A tyrosine on a β-strand lies at the centre of this site on the WSC domain of human sialate:O-sulfotransferase 1, offering both its backbone and its ring to an 85-residue minibinder. All structures and binding effects described here are computed, not measured.

Target: RGTYIGCFSDDGHERTLKGAVFYDLRKMTVSHCQDACAERSYVYAGLEAGAECYCGNRLPAVSVGLEECNHECKGEKGSVCGAVDRLSVYRVD

Starting binder: SLVAEVVRVFDEQLAAATDEQLPMHRIFGELLRDSEVSFDYSELSPAQQRAWDGLRNGTRRYLAAMTDDDIDRAAAAVKERLAAR

A model of the two together, with the target as the first chain:
Amino acid sequence: RGTYIGCFSDDGHERTLKGAVFYDLRKMTVSHCQDACAERSYVYAGLEAGAECYCGNRLPAVSVGLEECNHECKGEKGSVCGAVDRLSVYRVD
Amino acid sequence: SLVAEVVRVFDEQLAAATDEQLPMHRIFGELLRDSEVSFDYSELSPAQQRAWDGLRNGTRRYLAAMTDDDIDRAAAAVKERLAAR
């Protein structure tokens, strides 16, 4: 649904994706997170650590290499859902 | 074990929790019980945000690696600790 923006660091104190939060330890997918954030009228959806979804309206400040987002989504083998301290960010508006 | 690590973090965080922060520990229990949870982080008080961040930051790498059986065992252990508080 959304446009992939890139992989971003999430190792600082200040979070920019501060809106709705969705966790799914067994079934998280990129589409699930994108749809959830879009339904709540957020601009961005960020996937982290395979099971975490963060919505927000400001892009994270620090981009990193795309290879650093290397955790599979819990609900979809072969799909990438960020990594620990790394957000896979999509624009979903 | 992954379960033991999650429980250790939970025990530390629960021991430090104020009454205002306890709903965050209950939400963490729901996450393990149901395998999913959602909420609006921006509507939490600063103290509640700190409590959630502590639980999240301390457990996330273990949760990411857990099997379904690990999740079920962690859920039971966390439920017991919440009931004892």

That tyrosine is target Y23. The binder's strand pairs with the target through backbone hydrogen bonds from V37 to target Y23 and from F39 to target V21. Binder helix 3 presents R56 and R60 to an acidic patch around target E48 and E52, while helix 4 meets target L25 and R26. Each step modifies the current lead, initially the starting binder.

The first step combines F39D, A64V and I71L. Binder F39 rests against target V21, A64 hydrogen-bonds through its backbone to target K74, and I71 contacts target L25. Predicted binding deteriorates sharply versus the current lead. D39 keeps the backbone bond but loses the packing, and binder S35 releases target L25 and R26, although V64 and L71 add contacts. Replacing an aromatic ring with a charge beside a valine is a plausible cause, but the swap is not isolated.

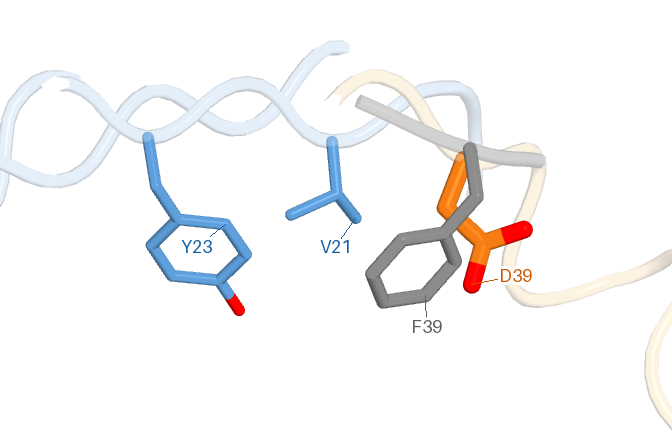
F39D beside target V21 and Y23, with the old side chain in gray, the new one in orange and target residues in blue. Dashes in these pictures mark polar contacts in a single prediction; a bond that most other predictions lack is treated as absent in the text.

Next come S38L, R56L and D68Y. Binder S38 touches target F22, R56 forms salt bridges with target D10, E48 and E52, and D68 pairs with target R26. Predicted affinity is maintained, and the lead stands. L38 additionally reaches target R40, L56 settles on target Y23, and Y68 hydrogen-bonds to the backbone of target R26. These contacts may offset the lost salt bridges.

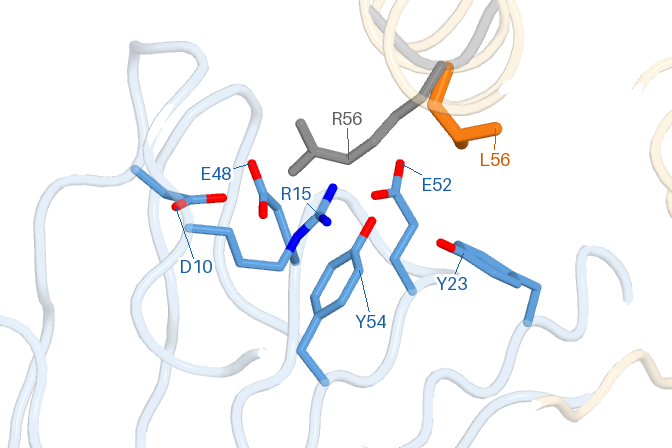
R56L among target D10, R15, Y23, E48, E52 and Y54.

S35F, V37S, S38I and I71L alter residues that contact target L25 and R26 (S35), Y23 (V37), F22 (S38) and L25 (I71). If these swaps are applied, binding is expected to fall steeply. F35 only grazes target Y23 and loses the serine's hydrogen bonds, while S37 retains its backbone bond without packing against the tyrosine. A loosened grip on this target strand probably outweighs the new contact between I38 and target R40.

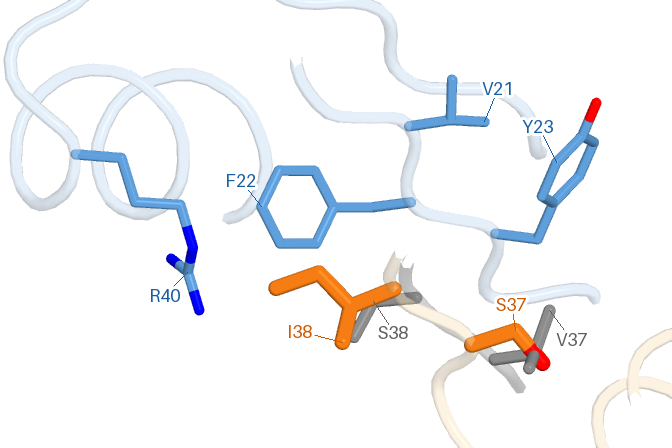
V37S and S38I opposite target V21, F22, Y23 and R40.

The single swap E36V replaces a strand glutamate lying against target D24, a like charge. The variant shows slightly improved predicted binding and becomes the current lead. V36 still contacts target D24, so relief of charge repulsion is the likely benefit.

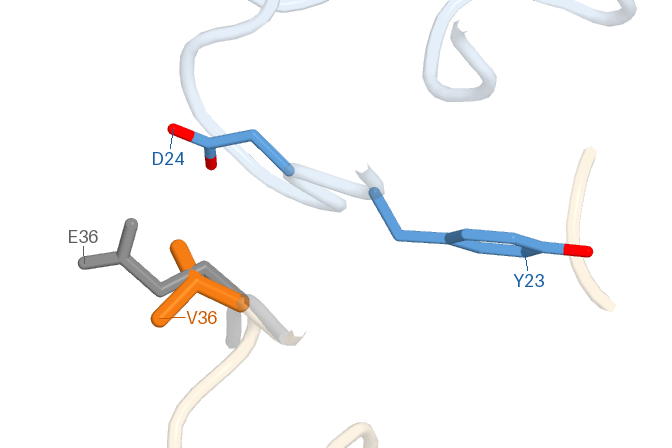
E36V next to target Y23 and D24.

V36H, F39D, D40E and D68E follow. Binder V36, F39 and D68 engage target D24, V21 and R26, respectively, and D40 brushes target G19, A20 and Y42. Modelled binding deteriorates greatly. D39 forms a salt bridge with target R40 but abandons both packing and backbone pairing with target V21, whereas E68 preserves its salt bridge. This second large loss involving F39D suggests that the phenylalanine matters, although other swaps again accompany it.

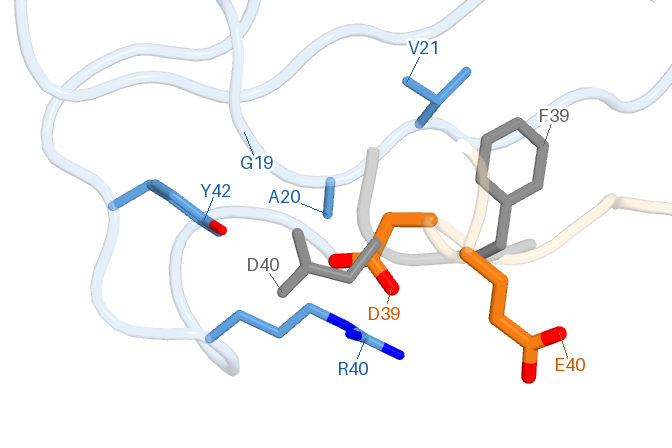
F39D and D40E near target G19, A20, V21, R40 and Y42.

The next step introduces V36P, N57S and A64V. Binder V36 meets target D24, N57 has no stable partner, and A64 bonds to target K74. Predicted affinity is much worse. P36 remains against target D24 and V64 adds target A49 and H71, but binder S35 rearranges and leaves target R26. Proline, with its restricted backbone, may distort the start of the strand; a cost from V64 cannot be excluded.

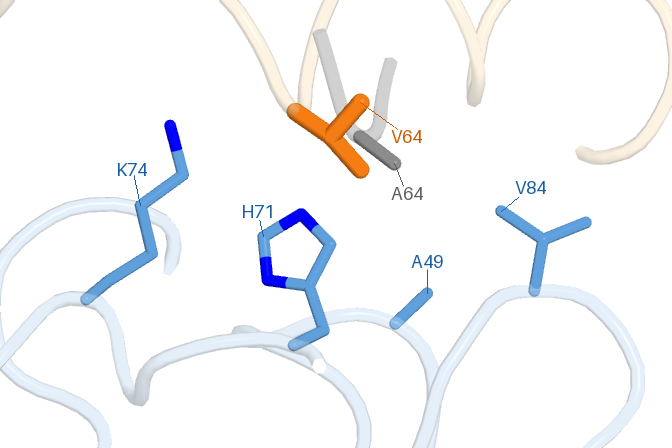
A64V with target A49, H71, K74 and V84.

V36R alone changes the valine that sits against target D24. With this swap, binding is expected to stay flat, and the lead retains valine. R36 contacts the aspartate without forming a salt bridge, which suggests that removing the negative charge here matters more than supplying a positive one.

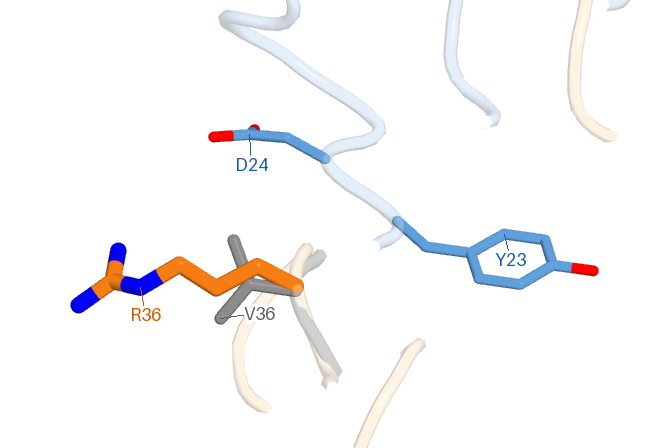
V36R alongside target Y23 and D24.

V37L, R61I, D68E and I71K change residues that touch target Y23, V84, R26 and L25, respectively. The variant shows essentially unchanged predicted binding and is not retained. L37 and E68 reproduce the earlier interactions, while I61 loses target V84 and K71 scarcely reaches target L25. The conservative swaps appear tolerated, and the weakened contacts seem dispensable in this combination.

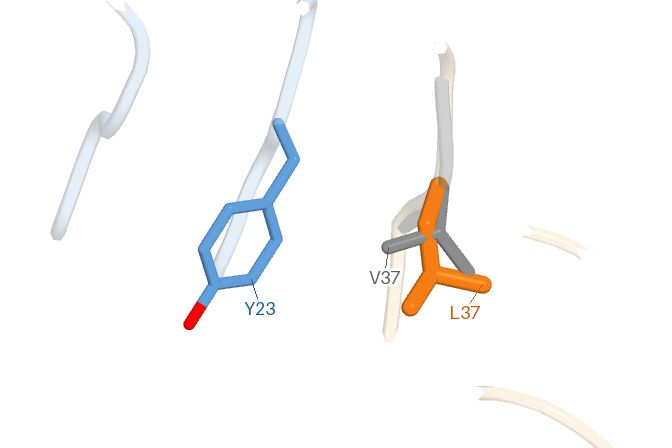
V37L against target Y23.

S38W, A64N, D68W and D72R are applied together. Binder S38 contacts target F22, A64 bonds to target K74, and both aspartates pair with target R26. Computed binding holds steady, leaving the lead in place. W38 spans target F22 and R40, and N64 adds hydrogen bonds to target A49 and K74. W68 lies against target R26, but both salt bridges to it disappear, so gains and losses may cancel.

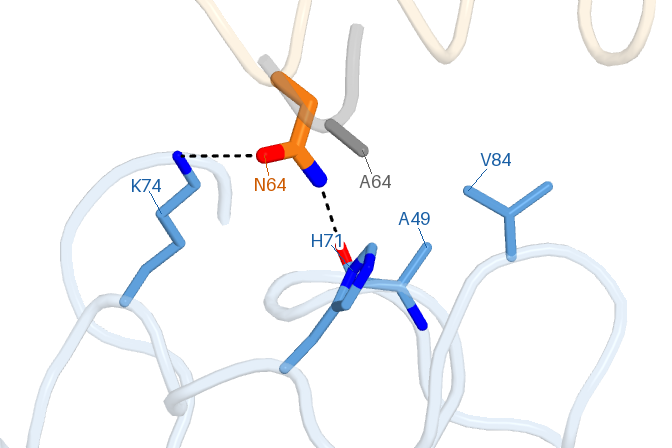
A64N surrounded by target A49, H71, K74 and V84.

S38M, R56T and D72Q replace the serine on target F22, the arginine engaging the acidic patch and target Y54, and an aspartate paired with target R26. Predicted affinity improves, and all three swaps enter the lead. M38 covers target F22 and R40, T56 packs against target Y23, and Q72 makes no lasting contact. Binder W52 also regains a hydrogen bond to target Y23. Better packing and removal of a positive charge near target R15 may contribute, but the similar S38L and R56L gave no net gain alongside D68Y, so the contacts do not fully explain the result.

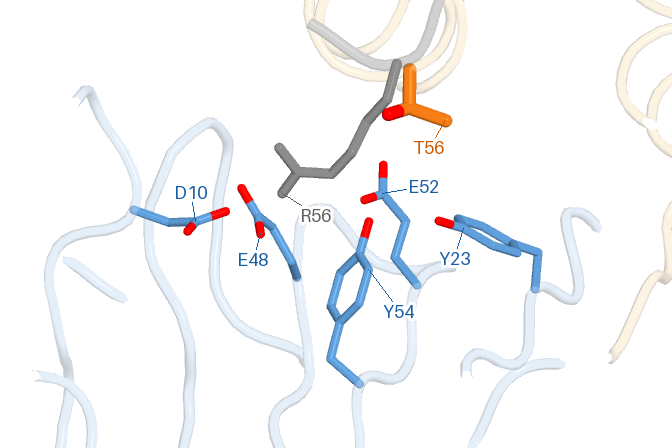
R56T amid target D10, Y23, E48, E52 and Y54.

The following step comprises V36R, M38S, T56M and M66L. Binder V36 touches target D24, M38 touches target F22 and R40, T56 rests on target Y23, and loop residue M66 skims target K74. If these swaps are made, binding is predicted to rise slightly, and the variant becomes the current lead. M56 reaches target E52 as well as Y23, S38 gives up target R40, and the other two positions keep their contacts. The longer, flexible methionine may help, though its contribution is not isolated.

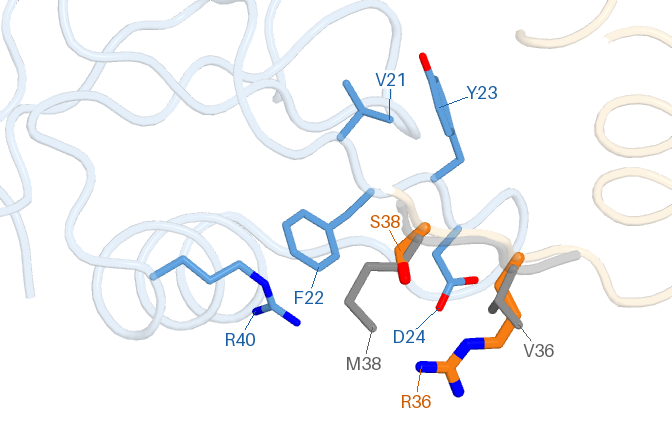
M38S and V36R facing target V21, F22, Y23, D24 and R40.

L31V, F39M, R60V and R61W come next. Binder L31 packs against target Y23 and L25, F39 against target V21 and R61 against target V84, while R60 forms salt bridges with target E48, E52 and D85 and a hydrogen bond with target Y54. The variant shows greatly reduced predicted binding. V31, M39 and W61 keep their partners, but V60 retains only target V84, and binder S35 loses its contacts. Loss of the arginine's polar network is the likeliest explanation.

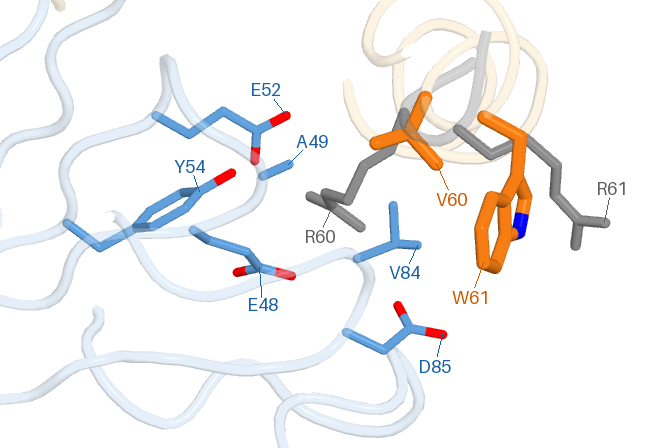
R60V and R61W over target E48, A49, E52, Y54, V84 and D85.

S35G removes a loop side chain that hydrogen-bonds to target R26, at a position whose backbone pairs with target L25. Predicted binding holds steady, and the lead keeps serine. Glycine preserves the backbone bond without contacting target R26, implying that the serine side chain contributes little.

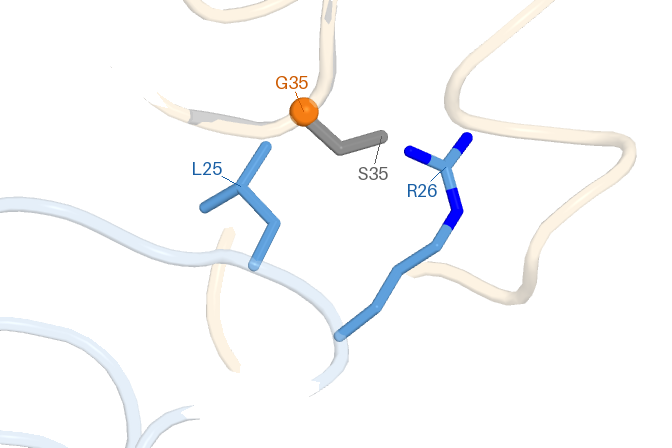
S35G beside target L25 and R26.

R61Y exchanges the helix 3 arginine that leans on target V84. Modelled affinity is maintained, and the swap is not carried forward. Y61 makes only marginal contact with that valine. As with R61I, the result suggests a peripheral position.

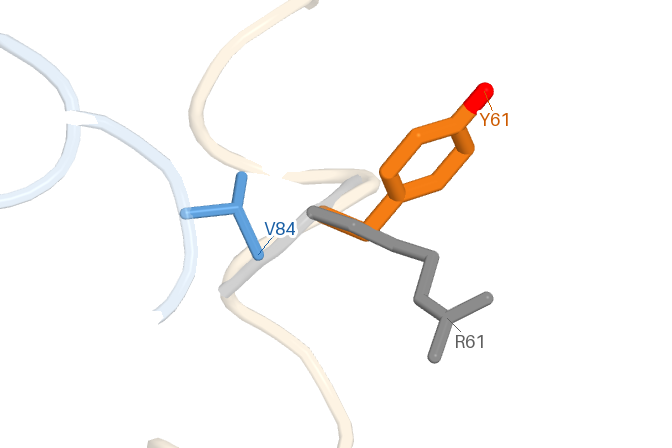
R61Y near target V84.

L32Y, S35W, R36L and R61Q are then combined. Binder L32 grazes target L25, S35 bonds to target L25 and R26, R36 meets target D24, and R61 meets target V84. With these swaps, binding is expected to go down. W35 keeps the backbone bond and packs against target L25 and R26, while the other positions keep their partners. The hydrogen bond to target R26 is lost, but S35G loses it without penalty, so the contacts do not explain the decline; added bulk is one possibility.

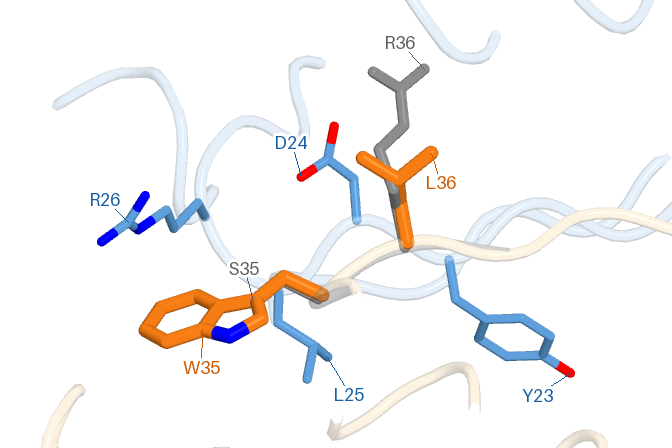
S35W and R36L along target Y23, D24, L25 and R26.

The best design overall carries E36R, R56M, M66L and D72Q relative to the start. It is predicted to bind far better than the starting binder, with a confidently modelled interface.

Final binder: SLVAEVVRVFDEQLAAATDEQLPMHRIFGELLRDSRVSFDYSELSPAQQRAWDGLMNGTRRYLAALTDDDIQRAAAAVKERLAAR

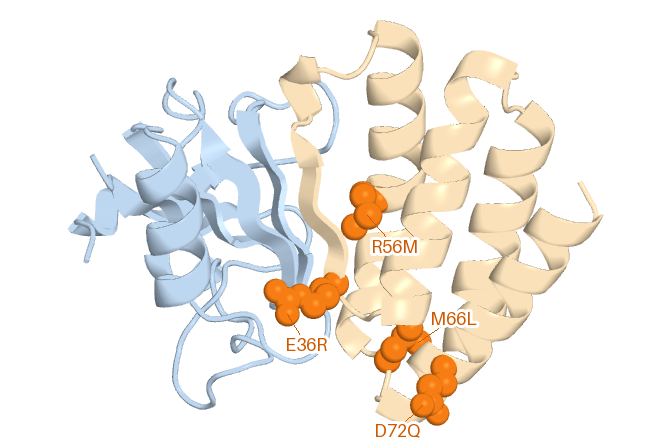
The final complex, with the target in pale blue, the binder in pale orange and side chains that differ from the start as orange spheres.

The predictions favor a binder that pairs its backbone with target L25, Y23, V21, G19 and K18 through positions 35, 37, 39, 41 and 42. Hydrophobic side chains support this pairing: valine or leucine at 37 and phenylalanine at 39. Binder L31, W52 and an uncharged residue at 56, methionine or threonine, surround target Y23, while arginine at 60 serves the acidic patch. Valine or arginine suits position 36, opposite target D24, and serine or glycine suits position 35. Binder positions 38, 61, 68 and 72 accept varied chemistry.

The predictions mildly disfavor glutamate at binder position 36. They also argue against proline at 36, bulky aromatics at 35, serine at 37, aspartate at 39 and loss of the arginine at 60, although each was tested only alongside other swaps. A64V and I71L likewise occur only in variants with much weaker predicted binding, but their own effects remain unresolved.